Client: What part of the target does this nanobody cover?

Consultant: It covers a face of an HNH domain-containing protein where helices meet neighbouring loops, mixing hydrophobic side chains with polar and charged ones. Every structure and outcome here is a model's prediction, plausible but untested by experiment.

Client: The target sequence is: MTFRNKKLLDIARGQACVMCGNQDDTVVAAHSNLLEHGKGRGLKAHDGMHAWLCYVCHTEYDQGNKMDKAERREYILTAICKTYMELWNKELIGVK

The starting nanobody is: QVQLQESGGGLVQAGGSLRLSCAASGSTSSIVASGWYRQAPGKEREFVAAIIDSGNTKYADSVKGRFTISRDNAKNTVYLQMNSLKPEDTAVYYCAVYVYRRYMPIYWGQGTQVTVSS

Modelled complex:
């Protein structure tokens, strides 16, 4: 069963993009496209496997042609890890 | 490195139009997106519009339908056509370019003033 949490994703509004640092109203919770994160046909990855990305950084990940496959993978993994660190540092998530 | 030169700002009456230009020079082949941001006195810088290499665009809700971003690849220039201007559009407008490198750094222009009088 794929983890879903709308409140977790909604936190991204108003945050800074973890890749470019820009803080604007385009930042969203952008899901990983990696299969090992639960991505499938018509199915988004695990909601924990997301990153705070602005429109440009998100669109470059999804549709850009500057990154090869290995670079694209490293890009999203880096972004997820940075987002995870921010969530903990800002005390936005916790352990029950 | 990328250098940006904005132009086209100025004073205009409400309802009028201006066209902003942003010419990029230097290492422009790594630019993956360009955009416009604005900052009014006492407010945070806000997103206005962006255009990516594919040609896809995004607009802030406050300018949708009135502003159009476009690009001339031969001139490495991005434009912002601003129509139906309102006093609340008064701000310094900044050109921004996103460069493909690790973490996708943004390069900013120095800004151009747009003043809309009522």
């Amino acid at each position: 069963m794929t983890f879903r949490n709308k409140k977790l994703l909604d936190i991204a509004r108003g945050q800074a993009c973890v890749m470019c640092g820009n803080q604007d109203d385009t930042v969203v919770a952008a899901h990983s496209n990696l299969l090992e994160h639960g991505k499938g046909r018509g199915l988004k990855a695990h909601d924990g496997m997301h990153a705070w990305l602005c429109y440009v950084c998100h669109t470059e990940y999804d549709q850009g042609n500057k990154m090869d496959k290995a670079e694209r993978r490293e890009y999203i993994l880096t972004a997820i890890c940075k987002t995870y660190m921010e969530l903990w540092n800002k005390e936005l998530i916790g352990v029950k | 490195q990328v250098q940006l030169q904005e132009s086209g700002g100025g004073l205009v009456q409400a309802g009028g139009s201006l066209r902003l230009s942003c010419a990029a020079s230097g290492s422009t082949s790594s630019i993956v997106a360009s955009g416009w941001y604005r900052q009014a006195p006492g407010k945070e810088r806000e997103f206005v519009a962006a255009i990516i290499d594919s040609g896809n665009t995004k607009y802030a809700d406050s300018v949708k339908g009135r502003f159009t971003i476009s690009r001339d690849n031969a001139k490495n220039t991005v434009y912002l056509q601003m129509n139906s201007l309102k006093p609340e559009d008064t701000a310094v407008y900044y050109c921004a370019v996103y460069v493909y490198r690790r973490y996708m750094p943004i390069y900013w222009g120095q800004g151009t003033q747009v003043t809309v009088s009522s």

Consultant: Numbering runs sequentially along each chain, without an antibody scheme. The binder's CDR1 loop meets target Val56, Glu60 and Lys66, while CDR2 reaches Thr26, Tyr55, Thr59 and Gln63. CDR3 spans the target's Cys20 loop and the adjoining helices, and framework residues Tyr37 and Phe47 rest against target Asp24.

Client: What does the substitution I106V do? In CDR3, Ile106 lies against target Cys20 and Asn22.

Consultant: The variant scores about level with the start, which remains the incumbent, meaning the best design so far. Valine keeps Cys20 but loses Asn22, suggesting that the extra reach of isoleucine adds little.

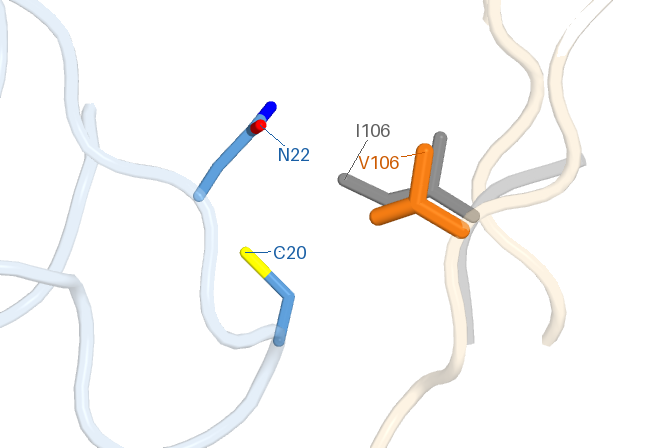
I106V beside target Cys20 and Asn22, with the old side chain gray, the new one orange and target residues blue. The close-ups each come from a single predicted structure, whose polar contacts are dashed; the discussion ignores those that don't recur across predictions.

Client: And Y103F, where the CDR3 tyrosine touches target Met19, Thr78 and Lys82?

Consultant: Predicted binding hardly changes, so it isn't kept. Phenylalanine retains Met19 and Lys82, and binder Met104 picks up target Cys20. The hydroxyl looks dispensable.

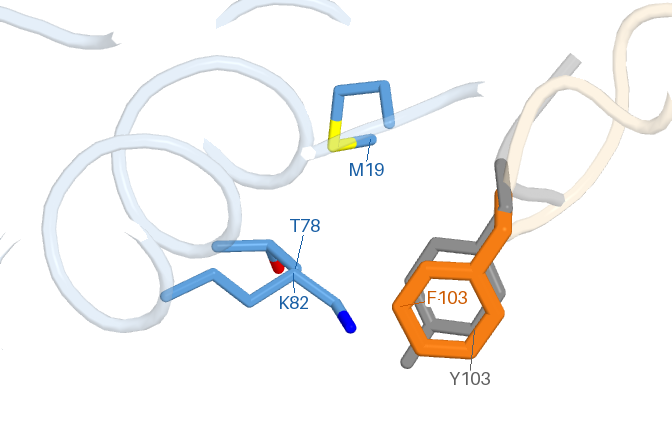
Y103F with target Met19, Thr78 and Lys82.

Client: Tyr100, also in CDR3, leans on target Lys66 and Met67 and hydrogen-bonds to Glu71. What about Y100F?

Consultant: The modelled interface neither improves nor deteriorates, and the incumbent stays. The ring keeps its packing but loses the hydrogen bond, which may offer little advantage over bonding to water.

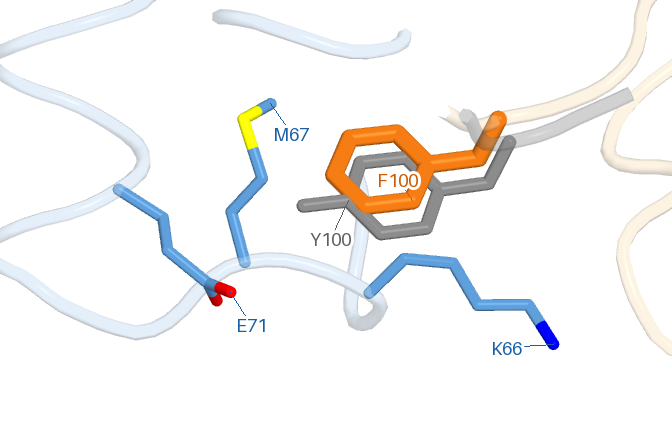
Y100F with target Lys66, Met67 and Glu71.

Client: Suppose Y100G removes that same side chain entirely?

Consultant: It scores about the same and isn't adopted. Glycine makes no lasting contact, so the design apparently doesn't depend on this ring, well connected though it looks.

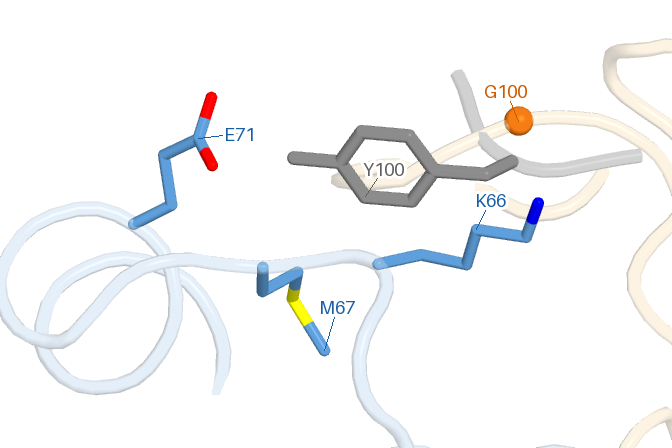
Y100G near target Lys66, Met67 and Glu71.

Client: How does Y98D fare? Tyr98 of CDR3 sits on target Cys20 and Val56 and hydrogen-bonds to Asn22.

Consultant: It scores far below the incumbent, and the model cannot place the binder reliably. Aspartate probably leaves those nonpolar side chains poorly covered while putting a charge where shedding water is costly.

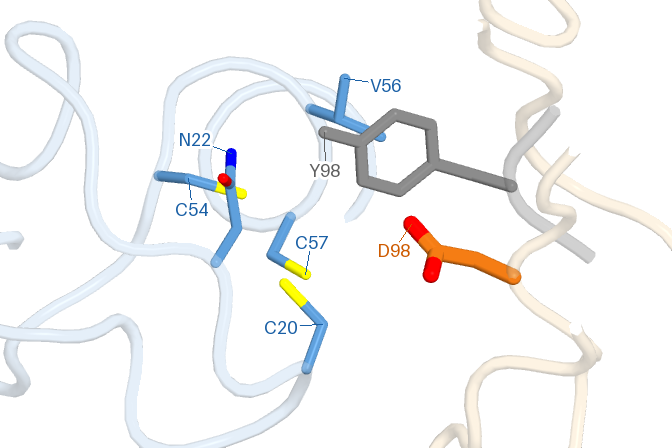
Y98D with target Cys20, Asn22, Cys54, Val56 and Cys57.

Client: Take V32K, T57N and I106N together. Val32 in CDR1 contacts target Glu60 and Lys66, Thr57 in CDR2 grazes Tyr55, and Ile106 meets Cys20 and Asn22.

Consultant: By the model, this variant is much less likely to bind. No dependable arrangement emerges. Replacing hydrophobic contacts with polar or charged groups may be responsible, but no substitution can be singled out.

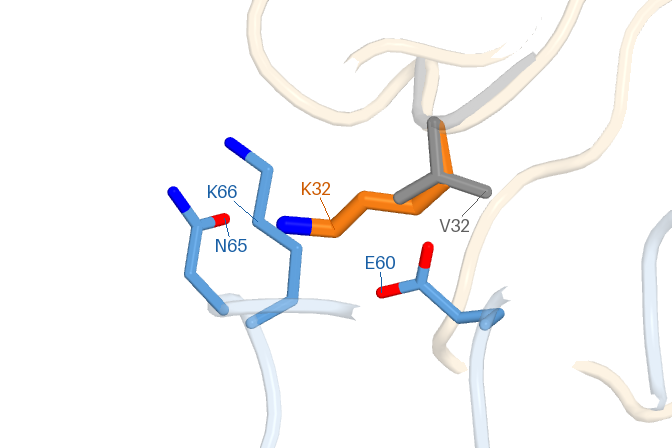
V32K laid onto the earlier design's pose, near target Glu60, Asn65 and Lys66.

Client: What about V32P, S54E and Y100F? Val32 and Tyr100 both adjoin target Lys66, while Ser54 in CDR2 has no regular partner.

Consultant: The result is roughly a tie, leaving the incumbent in place. Neither Pro32 nor Glu54 engages the target, and Phe100 moves onto target Val56 and Glu60. Binder Ile52 gains target Tyr55 and Val56, while binder Ala33, Asn56 and Tyr103 lose contacts. The gains and losses may cancel.

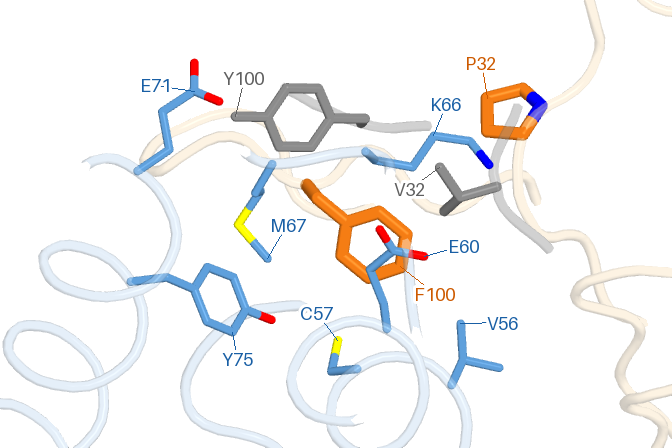
Y100F and V32P with target residues including Val56, Glu60, Lys66 and Met67.

Client: And I31V, S54G and Y98R? Ile31 in CDR1 just brushes target Lys66, Ser54 is unengaged, and Tyr98 covers target Cys20 and Val56.

Consultant: That is expected to be a weaker binder, and it is dropped. Its placement is uncertain. A flexible, charged arginine may suit the patch under Tyr98 poorly, although its companions could contribute.

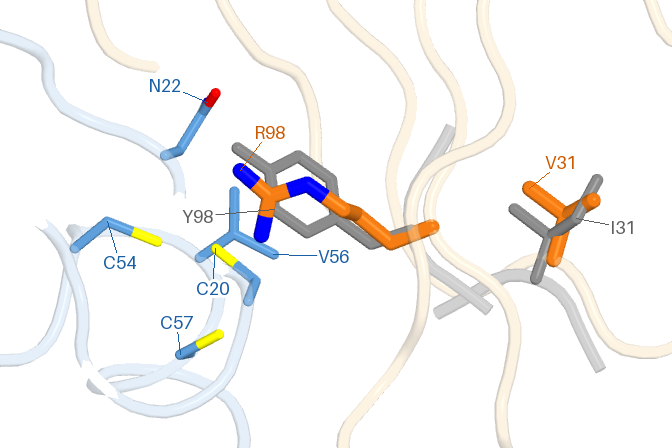
Y98R and I31V with target residues including Cys20, Asn22 and Val56.

Client: Ser29 in CDR1 makes a backbone hydrogen bond to target Lys66. Does S29N matter?

Consultant: Expected binding is essentially unchanged, so serine stays. Asparagine only skims Lys66, which suggests that the bond contributes little.

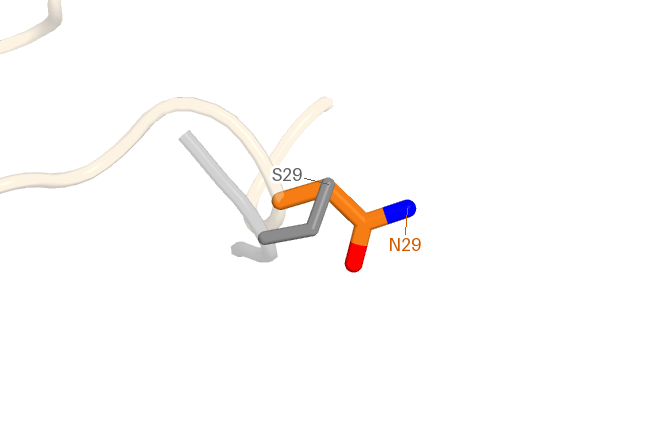
S29N, with no target residue close enough to be drawn.

Client: Consider S30N, Y103I and P105R. Tyr103 touches target Met19, Thr78 and Lys82, whereas Ser30 in CDR1 and Pro105 in CDR3 make no consistent contact.

Consultant: The modelled interface improves, and this variant becomes the incumbent. Asn30 grazes target Lys66, while Ile103 and Arg105 have no settled partners. Elsewhere, binder Ile52 gains target Tyr55, Tyr100 gains Tyr75, Met104 trades Tyr75 for Cys20, and Tyr98 loses Cys20. CDR3 may settle differently, but these contacts don't clearly explain the gain or identify its source.

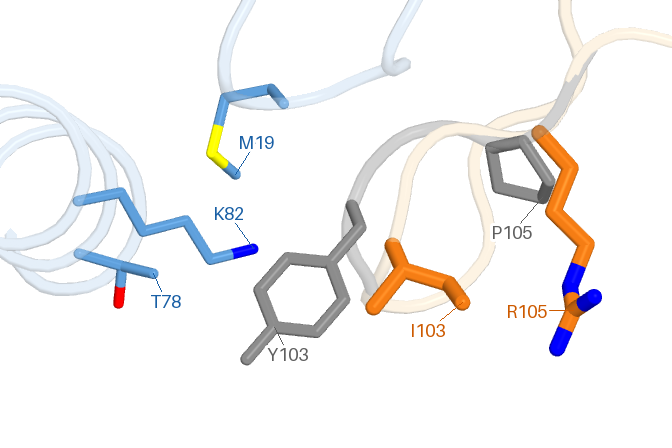
Y103I and P105R with target Met19, Thr78 and Lys82.

Client: On that background, what of A33R, T57S and Y98F? Ala33 in CDR1 touches target Val56, Thr57 brushes Tyr55, and Tyr98 contacts Val56 and hydrogen-bonds to Asn22.

Consultant: A much weaker binder is expected, with no trustworthy pose. Arginine may crowd the space that alanine fills, or the lost hydroxyl may matter. This variant cannot separate those possibilities.

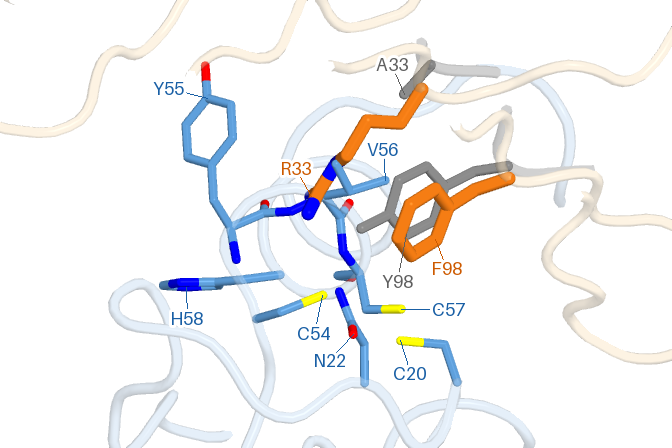
Y98F and A33R laid onto the earlier design's pose, with target residues including Cys20, Asn22, Tyr55 and Val56.

Client: What if Y98H alone replaces that tyrosine against target Asn22 and Val56?

Consultant: It scores above the incumbent and is carried forward. His98 rests on target Cys20 and Val56 without the Asn22 bond. The binder's framework Trp108 now reaches Asn22, while Ile106 leaves Cys20. A smaller ring that is still polar plausibly fits this spot better.

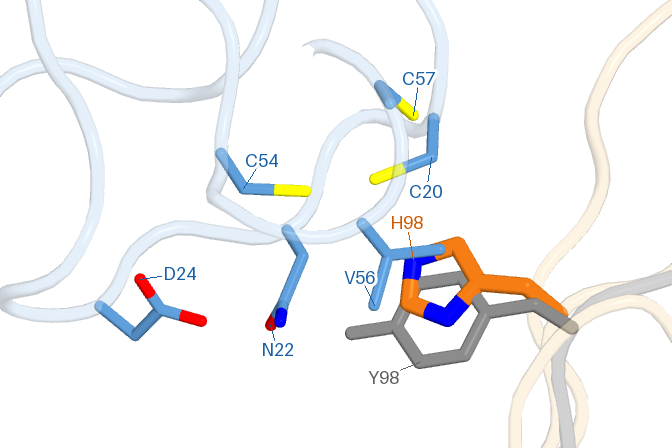
Y98H with target residues including Cys20, Asn22, Asp24 and Val56.

Client: With His98 on target Cys20 and Val56, how does H98V do?

Consultant: The modelled interface deteriorates sharply, and the binder has no convincing placement. Hydrophobicity alone seems insufficient, since short, branched valine probably cannot reproduce a ring's reach and flat face.

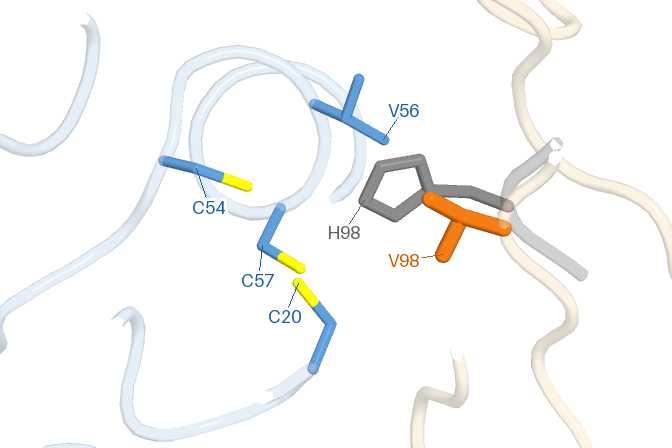
H98V with target Cys20, Cys54, Val56 and Cys57.

Client: How about I52G, K58V and Y100H? In CDR2, Ile52 touches target Thr59, and Lys58 touches Thr26 and Tyr55. Tyr100 lies against target Lys66, Met67 and Tyr75.

Consultant: The combination scores far below the incumbent. Gly52 loses contact, Val58 keeps only Tyr55, and His100 meets target Glu60, Met67 and Tyr75, hydrogen-bonding to Glu60. Lost CDR2 packing is a reasonable suspect, given that position 100 tolerates glycine in the starting design.

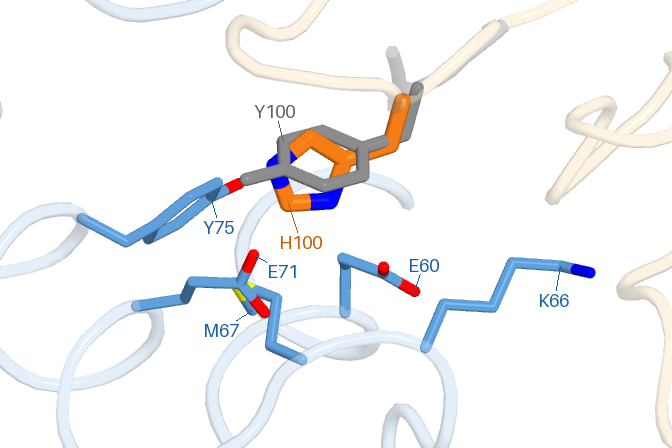
Y100H with target Glu60, Lys66, Met67, Glu71 and Tyr75.

Client: And I52M, at the isoleucine that touches target Thr59?

Consultant: This is expected to be a stronger binder, and it takes over as incumbent. Methionine spreads across target Tyr55, Val56, Thr59 and Glu60, probably because its longer, unbranched chain can follow the helix surface. Some starting contacts also return: binder Ser29 and Asn56 hydrogen-bond to target Lys66 and Gln63 respectively, and Met104 regains Tyr75.

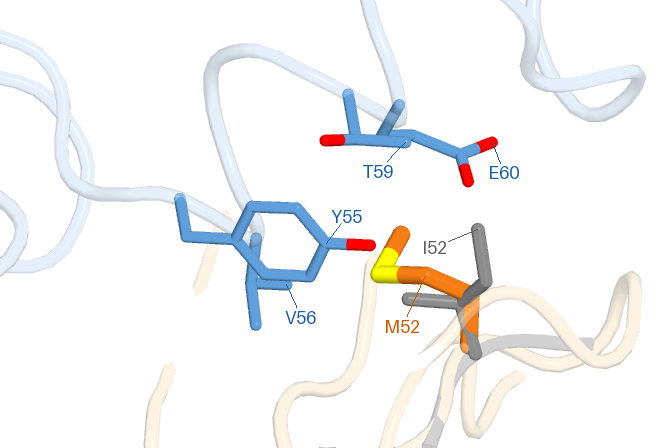
I52M with target Tyr55, Val56, Thr59 and Glu60.

Client: Binder Lys58 spans target Thr26 and Tyr55. What happens with K58I?

Consultant: The model makes it less likely to bind, so lysine stays. Isoleucine holds Tyr55 but misses Thr26, as valine does. Lysine's length seems useful for bridging the target's loop and helix.

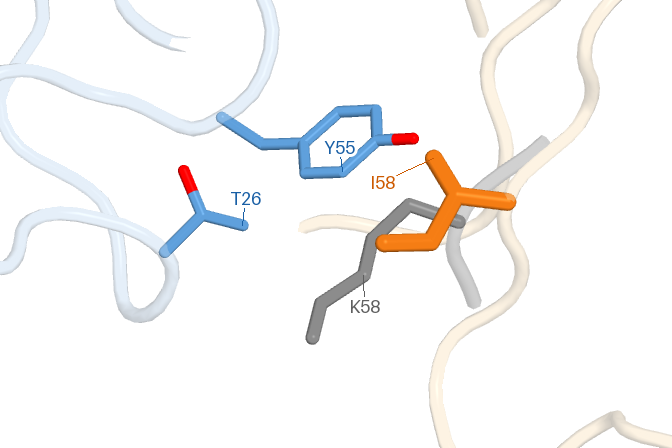
K58I with target Thr26 and Tyr55.

Client: What about N56D, where the CDR2 asparagine hydrogen-bonds to target Gln63?

Consultant: It scores on a par with the incumbent and isn't retained. Aspartate makes only glancing contact with target Tyr55, Thr59 and Gln63, so this bond also appears expendable.

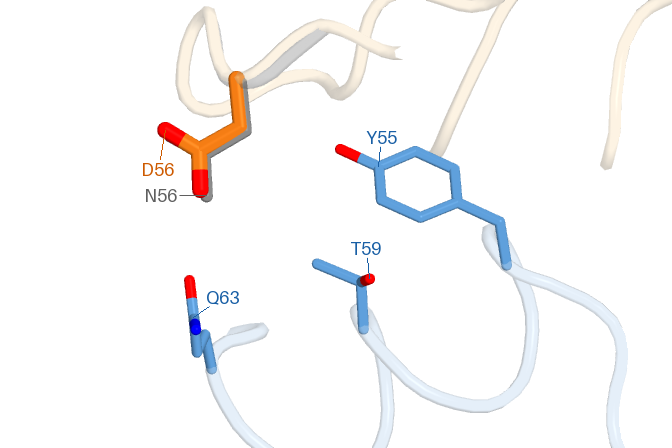
N56D with target Tyr55, Thr59 and Gln63.

Client: And H98M, replacing the histidine over target Cys20 and Val56?

Consultant: Predicted binding is far weaker. Methionine touches both residues, but the binder shifts, separating its Lys58 from target Thr26 and its Trp108 from Asn22. A rigid ring may help position the binder in a way that a flexible chain cannot.

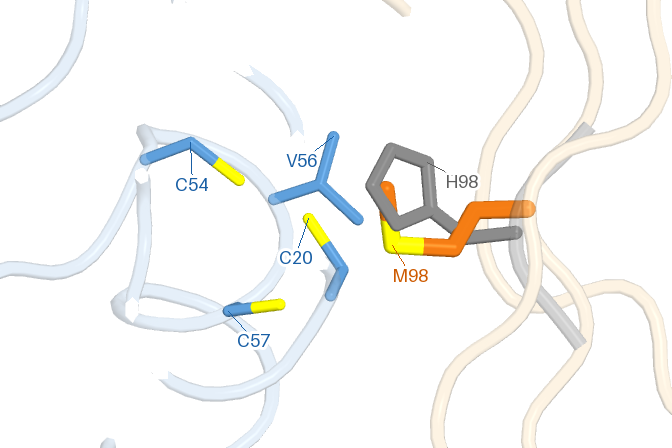
H98M with target Cys20, Cys54, Val56 and Cys57.

Client: Binder Ile106 now touches only target Asn22. How does I106V behave in this setting?

Consultant: The modelled interface holds about steady, and the incumbent stands. Valine contacts target Cys20 instead, apparently an even exchange.

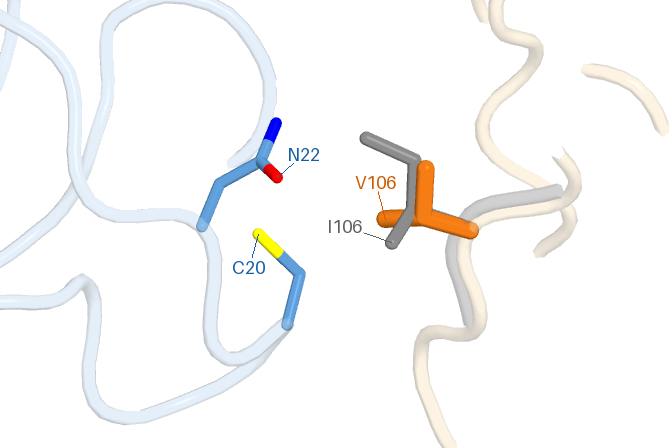
I106V with target Cys20 and Asn22.

Client: Which design comes out best overall?

Consultant: The one carrying S30N, I52M, Y98H, Y103I and P105R. It scores far above the start, and its interface is predicted with confidence.

Its sequence is: QVQLQESGGGLVQAGGSLRLSCAASGSTSNIVASGWYRQAPGKEREFVAAIMDSGNTKYADSVKGRFTISRDNAKNTVYLQMNSLKPEDTAVYYCAVHVYRRIMRIYWGQGTQVTVSS

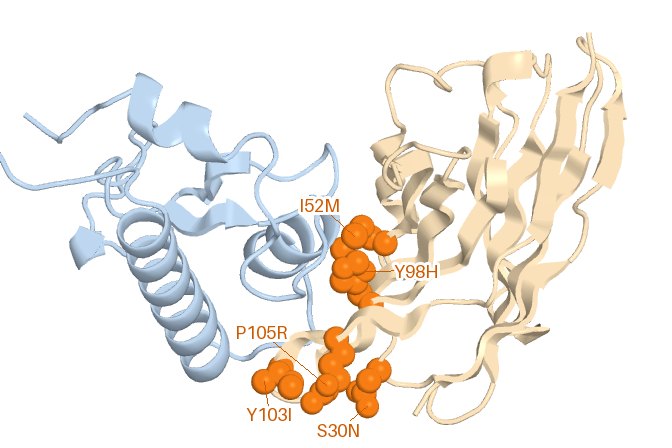
The whole final complex, with the target pale blue, the binder pale orange and side chains that differ from the start as orange spheres.

Client: So what does this target want from a binder?

Consultant: The predictions favor close coverage of target Cys20 and the helix from Tyr55 to Glu60. At binder position 98, they favor a ring with a polar group, histidine ahead of tyrosine. In CDR2 they favor reach, with methionine at 52 lying along the helix and lysine at 58 bridging target Thr26 and Tyr55. Binder Val32, Ala33, Tyr37, Phe47, Met104 and Trp108 add to the modelled interface, though no variant isolates their contributions.

There appears to be more freedom at binder positions 29, 56, 100 and 103, and either isoleucine or valine serves at 106. The predictions argue against aspartate, valine or methionine at 98 and against a shorter, branched residue at 58. Arginine at 33 or 98, lysine at 32, asparagine at 106 and glycine at 52 also deserve caution, although that evidence comes only from combined substitutions.